The starting design is a 70-residue minibinder that lays two helices across a mostly helical patch of its target, 2-dehydro-3-deoxy-6-phosphogalactonate aldolase from Eubacteriales.

Target sequence: MTKTMEKIIAGKVIAIVRGISEKNILPTVQALKDGGVTCIEVTFSMSSAGKSAETVHSIRKIKEHFGDEITLGAGTVLTPEAVALAKEAGATYIISPNIDEAVIKETKRLGLVSIPGAVTPSEVYQAYCWGADIVKLFPAASLGLGYVKAVLGPLDGIPVAAVGGIDATNYQAFLNAGCVGVGIGGNLVNQRLIEAGDFHGITKLALEYGLK

Starting binder: GFREEMERRTDDFPEAMRVAERIFSRALKAGLEEGSLKAIREAIKMYRGMVRMLTRDYLAALEEEVERHS

The two are predicted to dock like this:
């Protein structure tokens, strides 16, 4: 197990930083870290093509400022080119909404942790066969805890993280069901608080997860 | 405003391109040291893909901001 993999599992929570401007990225990550959340995913965007350069730059800024204090990944990574850019910028894990053979294999070729997204047992197993380290099961809350348990039963030994609709009130249930971690977006990385400059509010949300 | 958004996007693009250039330079150098035409071709292919993605994304973002302002 790699050090990145160990840090993700020990950290339990990956904060999904989506749509946060470059000027706000460092204060946002600092606030999350102050609240005990040190696993960070910075996302590319399908809908805003201009975000690719901003995302690369944001990953670099986080890596330069925080070094090893942050376990840094890139999300919504849909092409091998984006994997290479994210790695060079400082990411050590790659998260995707889908399973894609070229993306998973490039991620592993470059020595990174691969976390592709899936819904069905067939997708989970195929991602594993292509070399995924953790399979992101999403949208987990909408699918329900019972669905998650049912998938984990026959596919034991495949590490799974639950993502989608998860917050401080329900994340423990997914961990107790056997997920190795959770990914949390707007319920933690709150855009209204960030846009208002209320980074203390972000720290308060992070503290609700009891990780410090 | 409009000017701030255009400037912010224009600031990010050169930084991302420098990342792509570092990847390409490293891969090309390795391929040359190995004498591997296959490695050199793959380096060129990857670099072309990165440049295409970053440039297309950048220009689309500028056009989107112009449209939003109009």
């Amino acid at each position: 197990m790699t050090k990145t993999m160990e840090k993700i599992i020990a950290g339990k929570v990956i904060a999904i930083v989506r749509g946060i401007s470059e000027k706000n990225i460092l204060p946002t990550v600092q606030a999350l870290k102050d609240g005990g959340v040190t696993c960070i995913e910075v996302t590319f965007s399908m809908s805003s093509a201009g975000k690719s350069a901003e995302t690369v730059h944001s990953i670099r800024k986080i890596k330069e400022h925080f070094g090893d204090e942050i376990t840094l990944g890139a999300g919504t990574v849909l092409t091998p080119e984006a994997v290479a850019l994210a790695k060079e910028a400082g990411a050590t894990y790659i998260i995707s909404p889908n399973i894609d053979e070229a993306v998973i294999k490039e991620t592993k070729r470059l020595g990174l942790v691969s976390i592709p997204g899936a819904v069905t047992p067939s997708e989970v197993y195929q991602a594993y066969c292509w070399g995924a380290d953790i399979v992101k099961l999403f949208p987990a809350a909408s699918l329900g805890l019972g669905y998650v348990k049912a998938v984990l039963g026959p596919l034991d030994g495949i590490p799974v993280a639950a993502v989608g609709g998860i917050d401080a009130t329900n994340y423990q249930a997914f961990l107790n069901a056997g997920c190795v971690g959770v990914g949390i977006g707007g319920n933690l990385v709150n855009q209204r608080l960030i846009e208002a400059g209320d980074f203390h509010g972000i720290t308060k949300l992070a503290l609700e997860y009891g990780l410090k | 405003g409009f000017r701030e958004e255009m400037e912010r996007r224009t600031d990010d693009f050169p930084e991302a391109m420098r990342v792509a250039e570092r990847i390409f330079s490293r891969a090309l150098k390795a391929g040359l040291e190995e004498g591997s035409l296959k490695a050199i071709r793959e380096a060129i292919k990857m670099y072309r893909g990165m440049v295409r993605m970053l440039t297309r994304d950048y220009l689309a973002a500028l056009e989107e901001e112009v449209e939003r302002h109009s």

Along the binder's first helix, Asp12 and Ala16 rest against the target's Ala53, while Val19 and Ile23 cover a stretch around its Leu85. Salt bridges flank them, linking binder Arg8 to target Glu54, binder Glu15 to target Arg60, and binder Arg22 and Arg26 to target Glu88. From the second helix, Met46, Met50 and Leu54 lie across the target's Pro80, Glu81, Leu85 and Ala53, and Asp57 hydrogen-bonds to its Ser52.

All the structures and changes in binding described here come from computation, with nothing measured at the bench. Each round makes substitutions in the best design so far and is compared with it.

## Round 1: E15Y, I23V and D57R

With E15Y, I23V and D57R together, predicted affinity falls sharply, and the starting design stays. The variant has no reliable modelled placement, so only the old contacts offer clues. Tyrosine cannot keep Glu15's salt bridge to target Arg60, valine has less reach than Ile23 toward target Ala84 and Leu85, and arginine reverses the charge beside target Ser52. Any of these could be responsible.

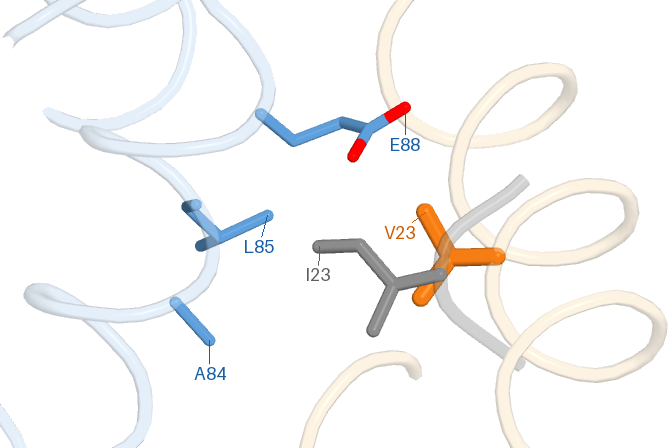
I23V, overlaid on the earlier design's pose near target Ala84, Leu85 and Glu88, with the old side chain gray, the new one orange and target residues blue. In every panel, a dashed line is a polar contact in that particular model; the text counts only contacts that most of the models share.

## Round 2: M46I, L54F and D57Y

The combination of M46I, L54F and D57Y ranks far lower and is dropped. Again the binder's position is uncertain. All three original residues touch the target from the second helix: Met46 at Pro80 and Glu81, Leu54 at Ser52, Ala53 and Leu85, and Asp57 at Ser52. Two new aromatic rings may crowd the surface around target Ser52, though no single substitution can be blamed.

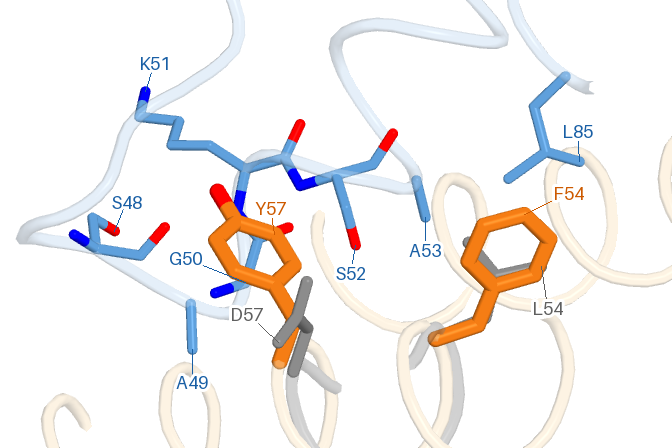
L54F and D57Y, superimposed on the earlier pose beside target residues Ser48 through Ala53 and Leu85.

## Round 3: E33K

E33K is predicted to be harmless, but it brings no gain and is not kept. Neither glutamate nor lysine at this first-helix position makes a lasting contact with the target, which probably explains why a full charge reversal matters so little.

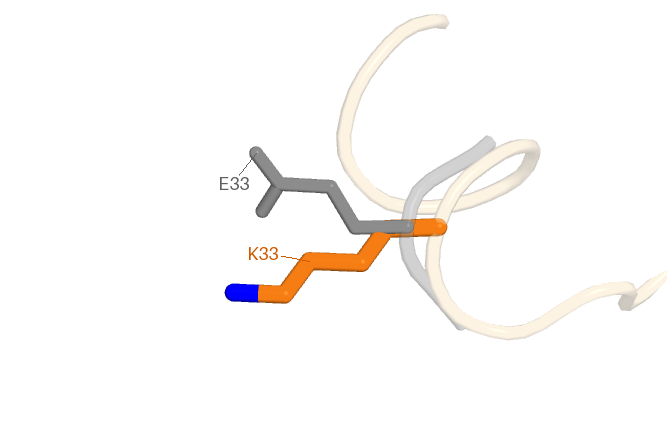
E33K, with no target residue near enough to draw.

## Round 4: V19F

Predicted affinity rises with V19F, and this becomes the best design so far. Val19, in the first helix, touches target Val56, Arg60, Leu85 and Glu88. Phenylalanine gives up Leu85 but keeps the others and reaches Ala89. The larger ring plausibly covers more of this patch, where even the charged residues offer nonpolar stretches of side chain to lean on.

Nearby contacts adjust too. The hydrogen bond to target His57 passes from binder Asp12 to Glu15, binder Arg8 meets target Glu22, and binder Ala16 loses touch with target Val56.

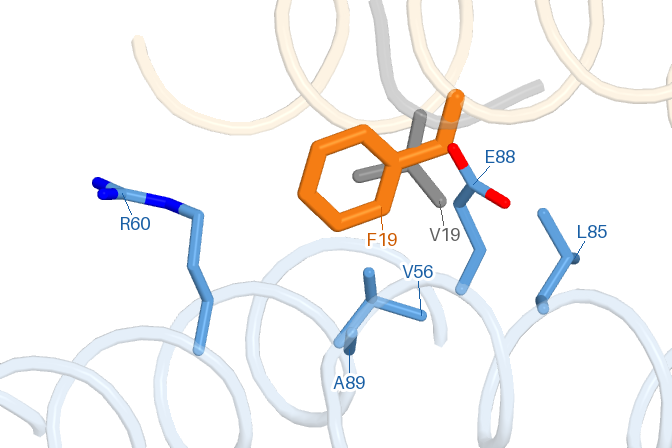
V19F among target Val56, Arg60, Leu85, Glu88 and Ala89.

## Round 5: R8H

R8H scores about level with the best design so far, so arginine stays. Arg8, early in the first helix, lies against target Glu22 and forms a salt bridge with target Glu54. Histidine loses that bridge and adds a hydrogen bond to Glu22. Either the exchange is even or these contacts contribute little.

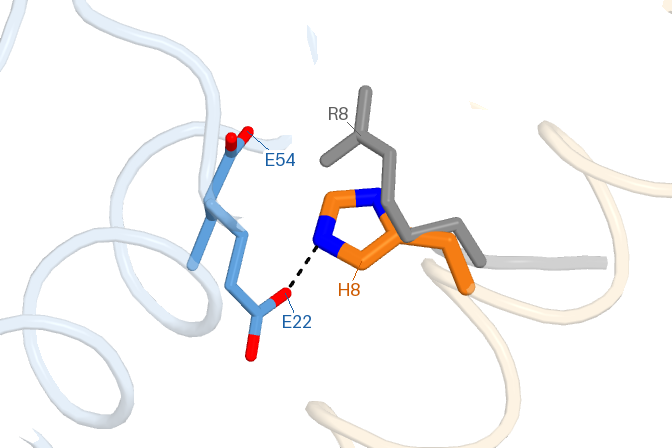
R8H beside target Glu22 and Glu54.

## Round 6: F19D, A20Y and E64W

F19D, A20Y and E64W are predicted to be very harmful as a set and are discarded. No dependable complex emerges. Aspartate replaces the ring at position 19 with a short, negative side chain close to target Val56 and Glu88, a likely mismatch. But binder Ala20 and Glu64, which only graze target Leu85 and Ala49 respectively, also become bulky aromatics and may share the blame.

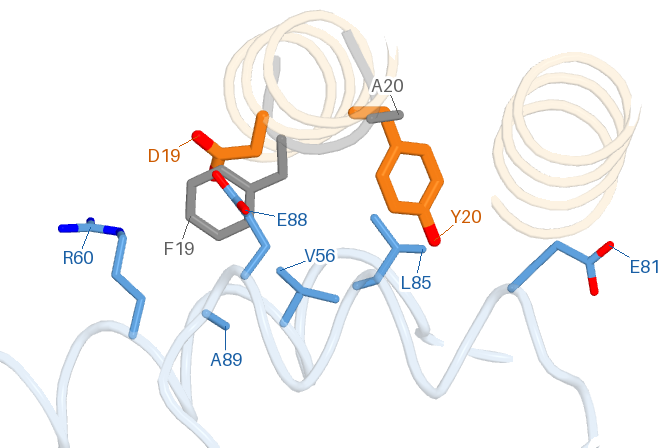
F19D and A20Y, placed on the earlier pose near target Val56, Arg60, Glu81, Leu85, Glu88 and Ala89.

## Round 7: F19M, M53L and A60E

A variant carrying F19M, M53L and A60E scores far below the best design so far and is set aside. Met19 touches the same target residues as Phe19. On the second helix, position 53 trades target Ala82 for Ser52, and position 60 brushes target Ser48 instead of Ala49. These modest shifts do not explain so large a drop. Flexible methionine may fill the space less well than a rigid ring, but it is not tested alone.

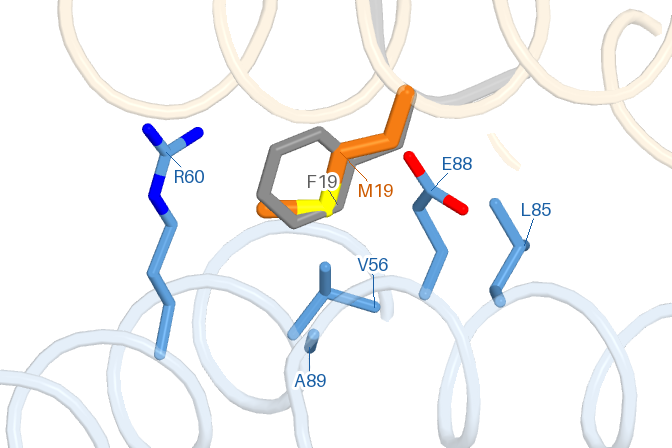
F19M with target Val56, Arg60, Leu85, Glu88 and Ala89.

## Round 8: A16P

A16P alone makes predicted affinity fall steeply, so alanine is retained. Ala16 sits against target Ala53, and proline keeps that contact and adds Val56. Earlier in the helix, however, binder Asp12 no longer rests on target Ala53 and Glu54, and binder Arg8 leaves target Glu22. Proline lacks the backbone NH that helices use for hydrogen bonding, so it probably distorts this stretch and displaces its neighbours.

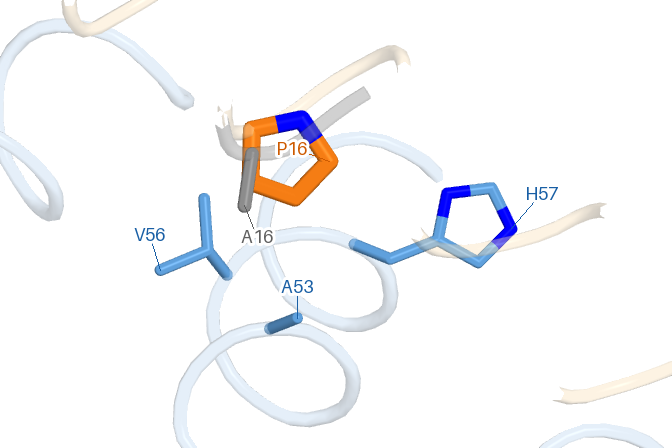
A16P next to target Ala53, Val56 and His57.

## Round 9: L54K

L54K ranks much lower and is not carried forward. Leu54 reaches from the second helix to target Ser52 and Leu85, whereas the lysine variant cannot be placed on the target with confidence. The likely cost is a charge pushed into a sheltered, largely nonpolar spot, where it would give up water without gaining an acidic partner.

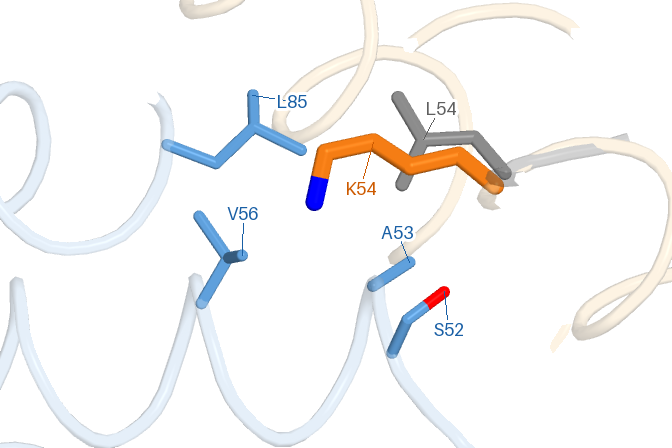
L54K, laid over the earlier pose near target Ser52, Ala53, Val56 and Leu85.

## Round 10: D12F

D12F is predicted to be helpful and joins V19F in the best design so far. Asp12 touches target Ala53, Glu54 and His57, but holds its negative charge near target Glu22 and Glu54. Phenylalanine keeps those contacts, extends to Glu22 and removes the like-charge pairing. Less repulsion and a broader nonpolar surface could both contribute. Elsewhere, binder Arg8 loses its contact with target Glu22, and binder Met53 gains one with target Phe44.

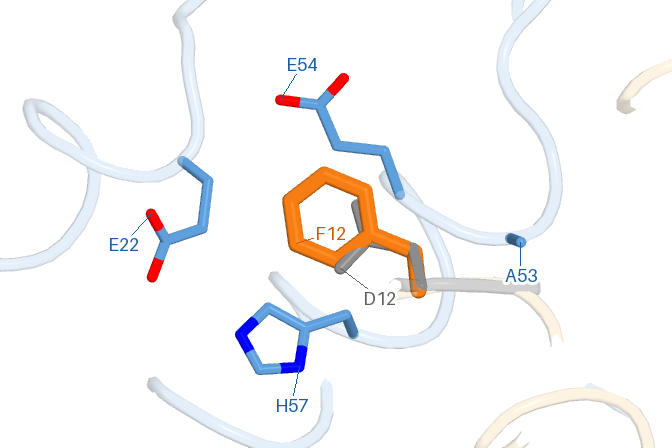
D12F among target Glu22, Ala53, Glu54 and His57.

## Round 11: R8K

Predicted affinity holds roughly steady with R8K, and the design is left as it is. By now Arg8 has no consistent partner on the target, and lysine finds none either. Exchanging one positive side chain for another here appears to change little.

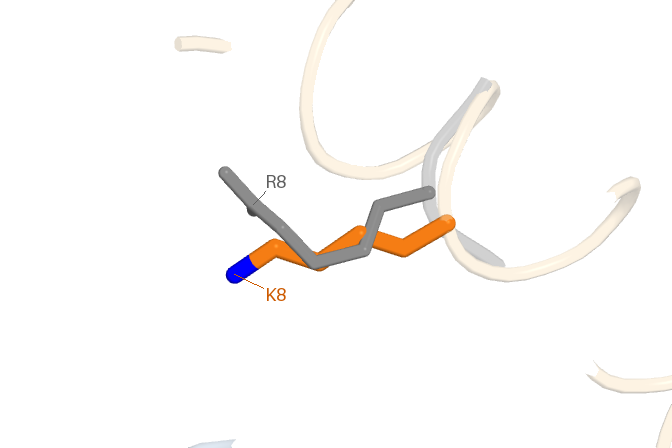
R8K, with no target residue within drawing distance.

## Round 12: R8K, P14E and L37F

Together, R8K, P14E and L37F rank higher, and all three enter the best design so far. None of these positions holds a steady target contact before or after, and binder Met53 loses its contacts with target Phe44 and Ala82, so the interface does not explain the gain.

Since R8K alone is neutral, the other substitutions probably matter. Replacing Pro14 could favor a regular first helix, and Phe37 in the second helix could alter the binder's internal packing. Neither idea is tested separately.

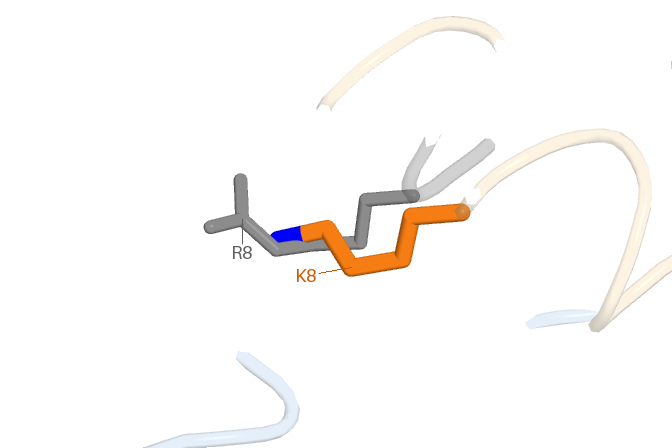
R8K, shown without target residues because none lies close by.

## Round 13: E15T, A20L and G49R

E15T, A20L and G49R bring a large fall in predicted affinity and are rejected. The variant settles into no convincing arrangement on the target. Threonine may be too short to keep Glu15's hydrogen bond to target His57. Binder Ala20 and Gly49 just skim target Leu85 and Glu81 respectively, and larger side chains might not fit there. The effects cannot be separated.

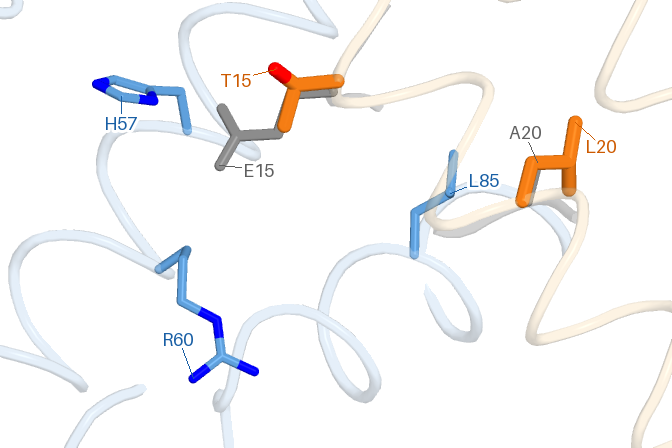
E15T and A20L, mapped onto the earlier pose near target His57, Arg60 and Leu85.

## Round 14: F12S, F13N and M46E

With F12S, F13N and M46E, the binder scores well below the best design so far, which stands. Ser12 keeps only target Ala53, giving up the ring's contacts with Glu22, Glu54 and His57. Position 13 grazes target Ala53 either way. Glu46 abandons methionine's place on target Pro80 and Glu81, forming a salt bridge with target Arg109 while approaching the like-charged Glu106. The new bridge seems a poor return for the lost nonpolar contact, though no substitution is isolated.

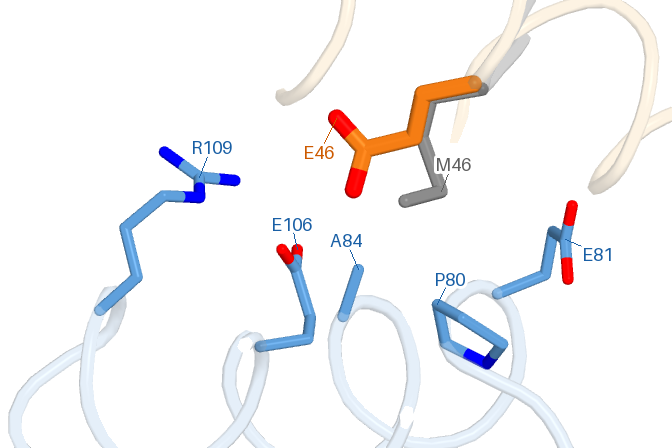
M46E with target Pro80, Glu81, Ala84, Glu106 and Arg109.

## Round 15: A16K, M53A and D57E

A16K, M53A and D57E rank far lower as a group, and none is kept. Without a trustworthy model of the complex, the reasons are tentative. Lysine is long and charged for Ala16's place against target Ala53. Alanine likely removes Met53's light contact with target Ser52, Thr79 and Leu85. Glutamate preserves Asp57's charge, but its extra carbon could misalign the hydrogen bond to target Ser52.

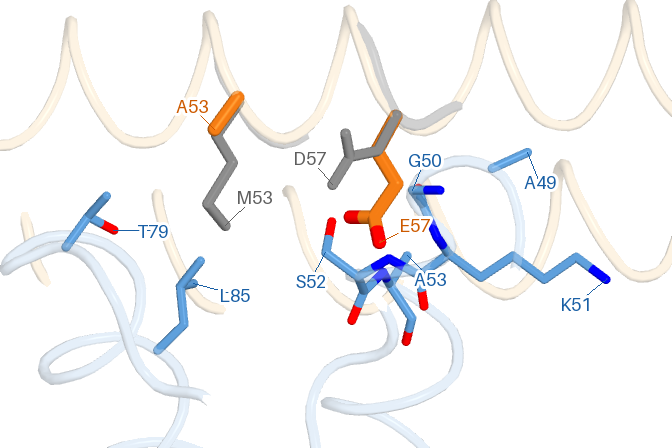
D57E and M53A, set on the earlier pose beside target Ala49 through Ala53, Thr79 and Leu85.

## Round 16: F12Y, D57F and A60R

F12Y, D57F and A60R are predicted to be strongly harmful together and are not adopted. Tyr12 keeps target Ala53, Glu54 and His57 but loses Glu22. Phe57 lies against target Ala49 and Ser52, without aspartate's Gly50 contact or its hydrogen bond to Ser52. Arg60 on the binder presses closer to target Ala49, and binder Leu54 loses target Ala53. The missing hydrogen bond is a plausible cause, though position 57 never changes on its own.

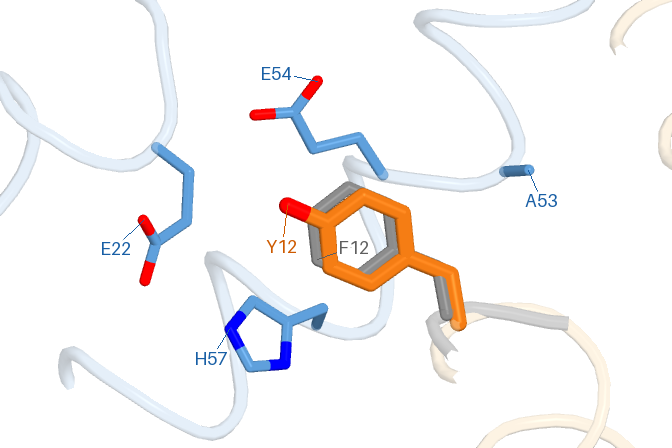
F12Y beside target Glu22, Ala53, Glu54 and His57.

## What this target wants

The best design overall comes from round 12 and carries R8K, D12F, P14E, V19F and L37F. It ranks far higher than the start, and its interface is predicted with confidence.

Final binder: GFREEMEKRTDFFEEAMRFAERIFSRALKAGLEEGSFKAIREAIKMYRGMVRMLTRDYLAALEEEVERHS

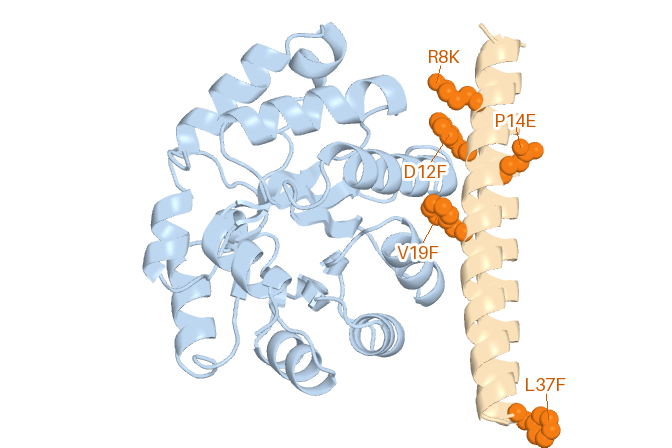
The whole final complex, with the target pale blue, the binder pale orange and side chains that differ from the start as orange spheres.

The predictions favor a first helix with two phenylalanines, each supported by a single substitution. Phe12 spans target Glu22, Ala53, Glu54 and His57, and Phe19 covers target Val56, Arg60, Glu88 and Ala89. Both patches seem to welcome a ring despite their charged residues. Between the rings, small, helix-friendly Ala16 suits target Ala53, while on the second helix nonpolar Leu54 suits target Leu85.

The remaining contacts have less direct support. Binder Ile23, Met46 and Met50 provide nonpolar cover across target Pro80, Glu81, Ala84 and Leu85. Binder Glu15 and Asp57 hydrogen-bond to target His57 and Ser52 respectively, and every variant altering either ranks far lower, always alongside other changes. Salt bridges join binder Arg9 to target Glu54, binder Arg22 and Arg26 to target Glu88, and binder Glu64 to target Lys51.

The predictions argue against proline at binder position 16, lysine at 54 and an acid at 12 beside the target's glutamates. Positions 8 and 33 tolerate the substitutions tried, and the joint gain with Glu14 and Phe37 suggests that residues away from the interface deserve attention too.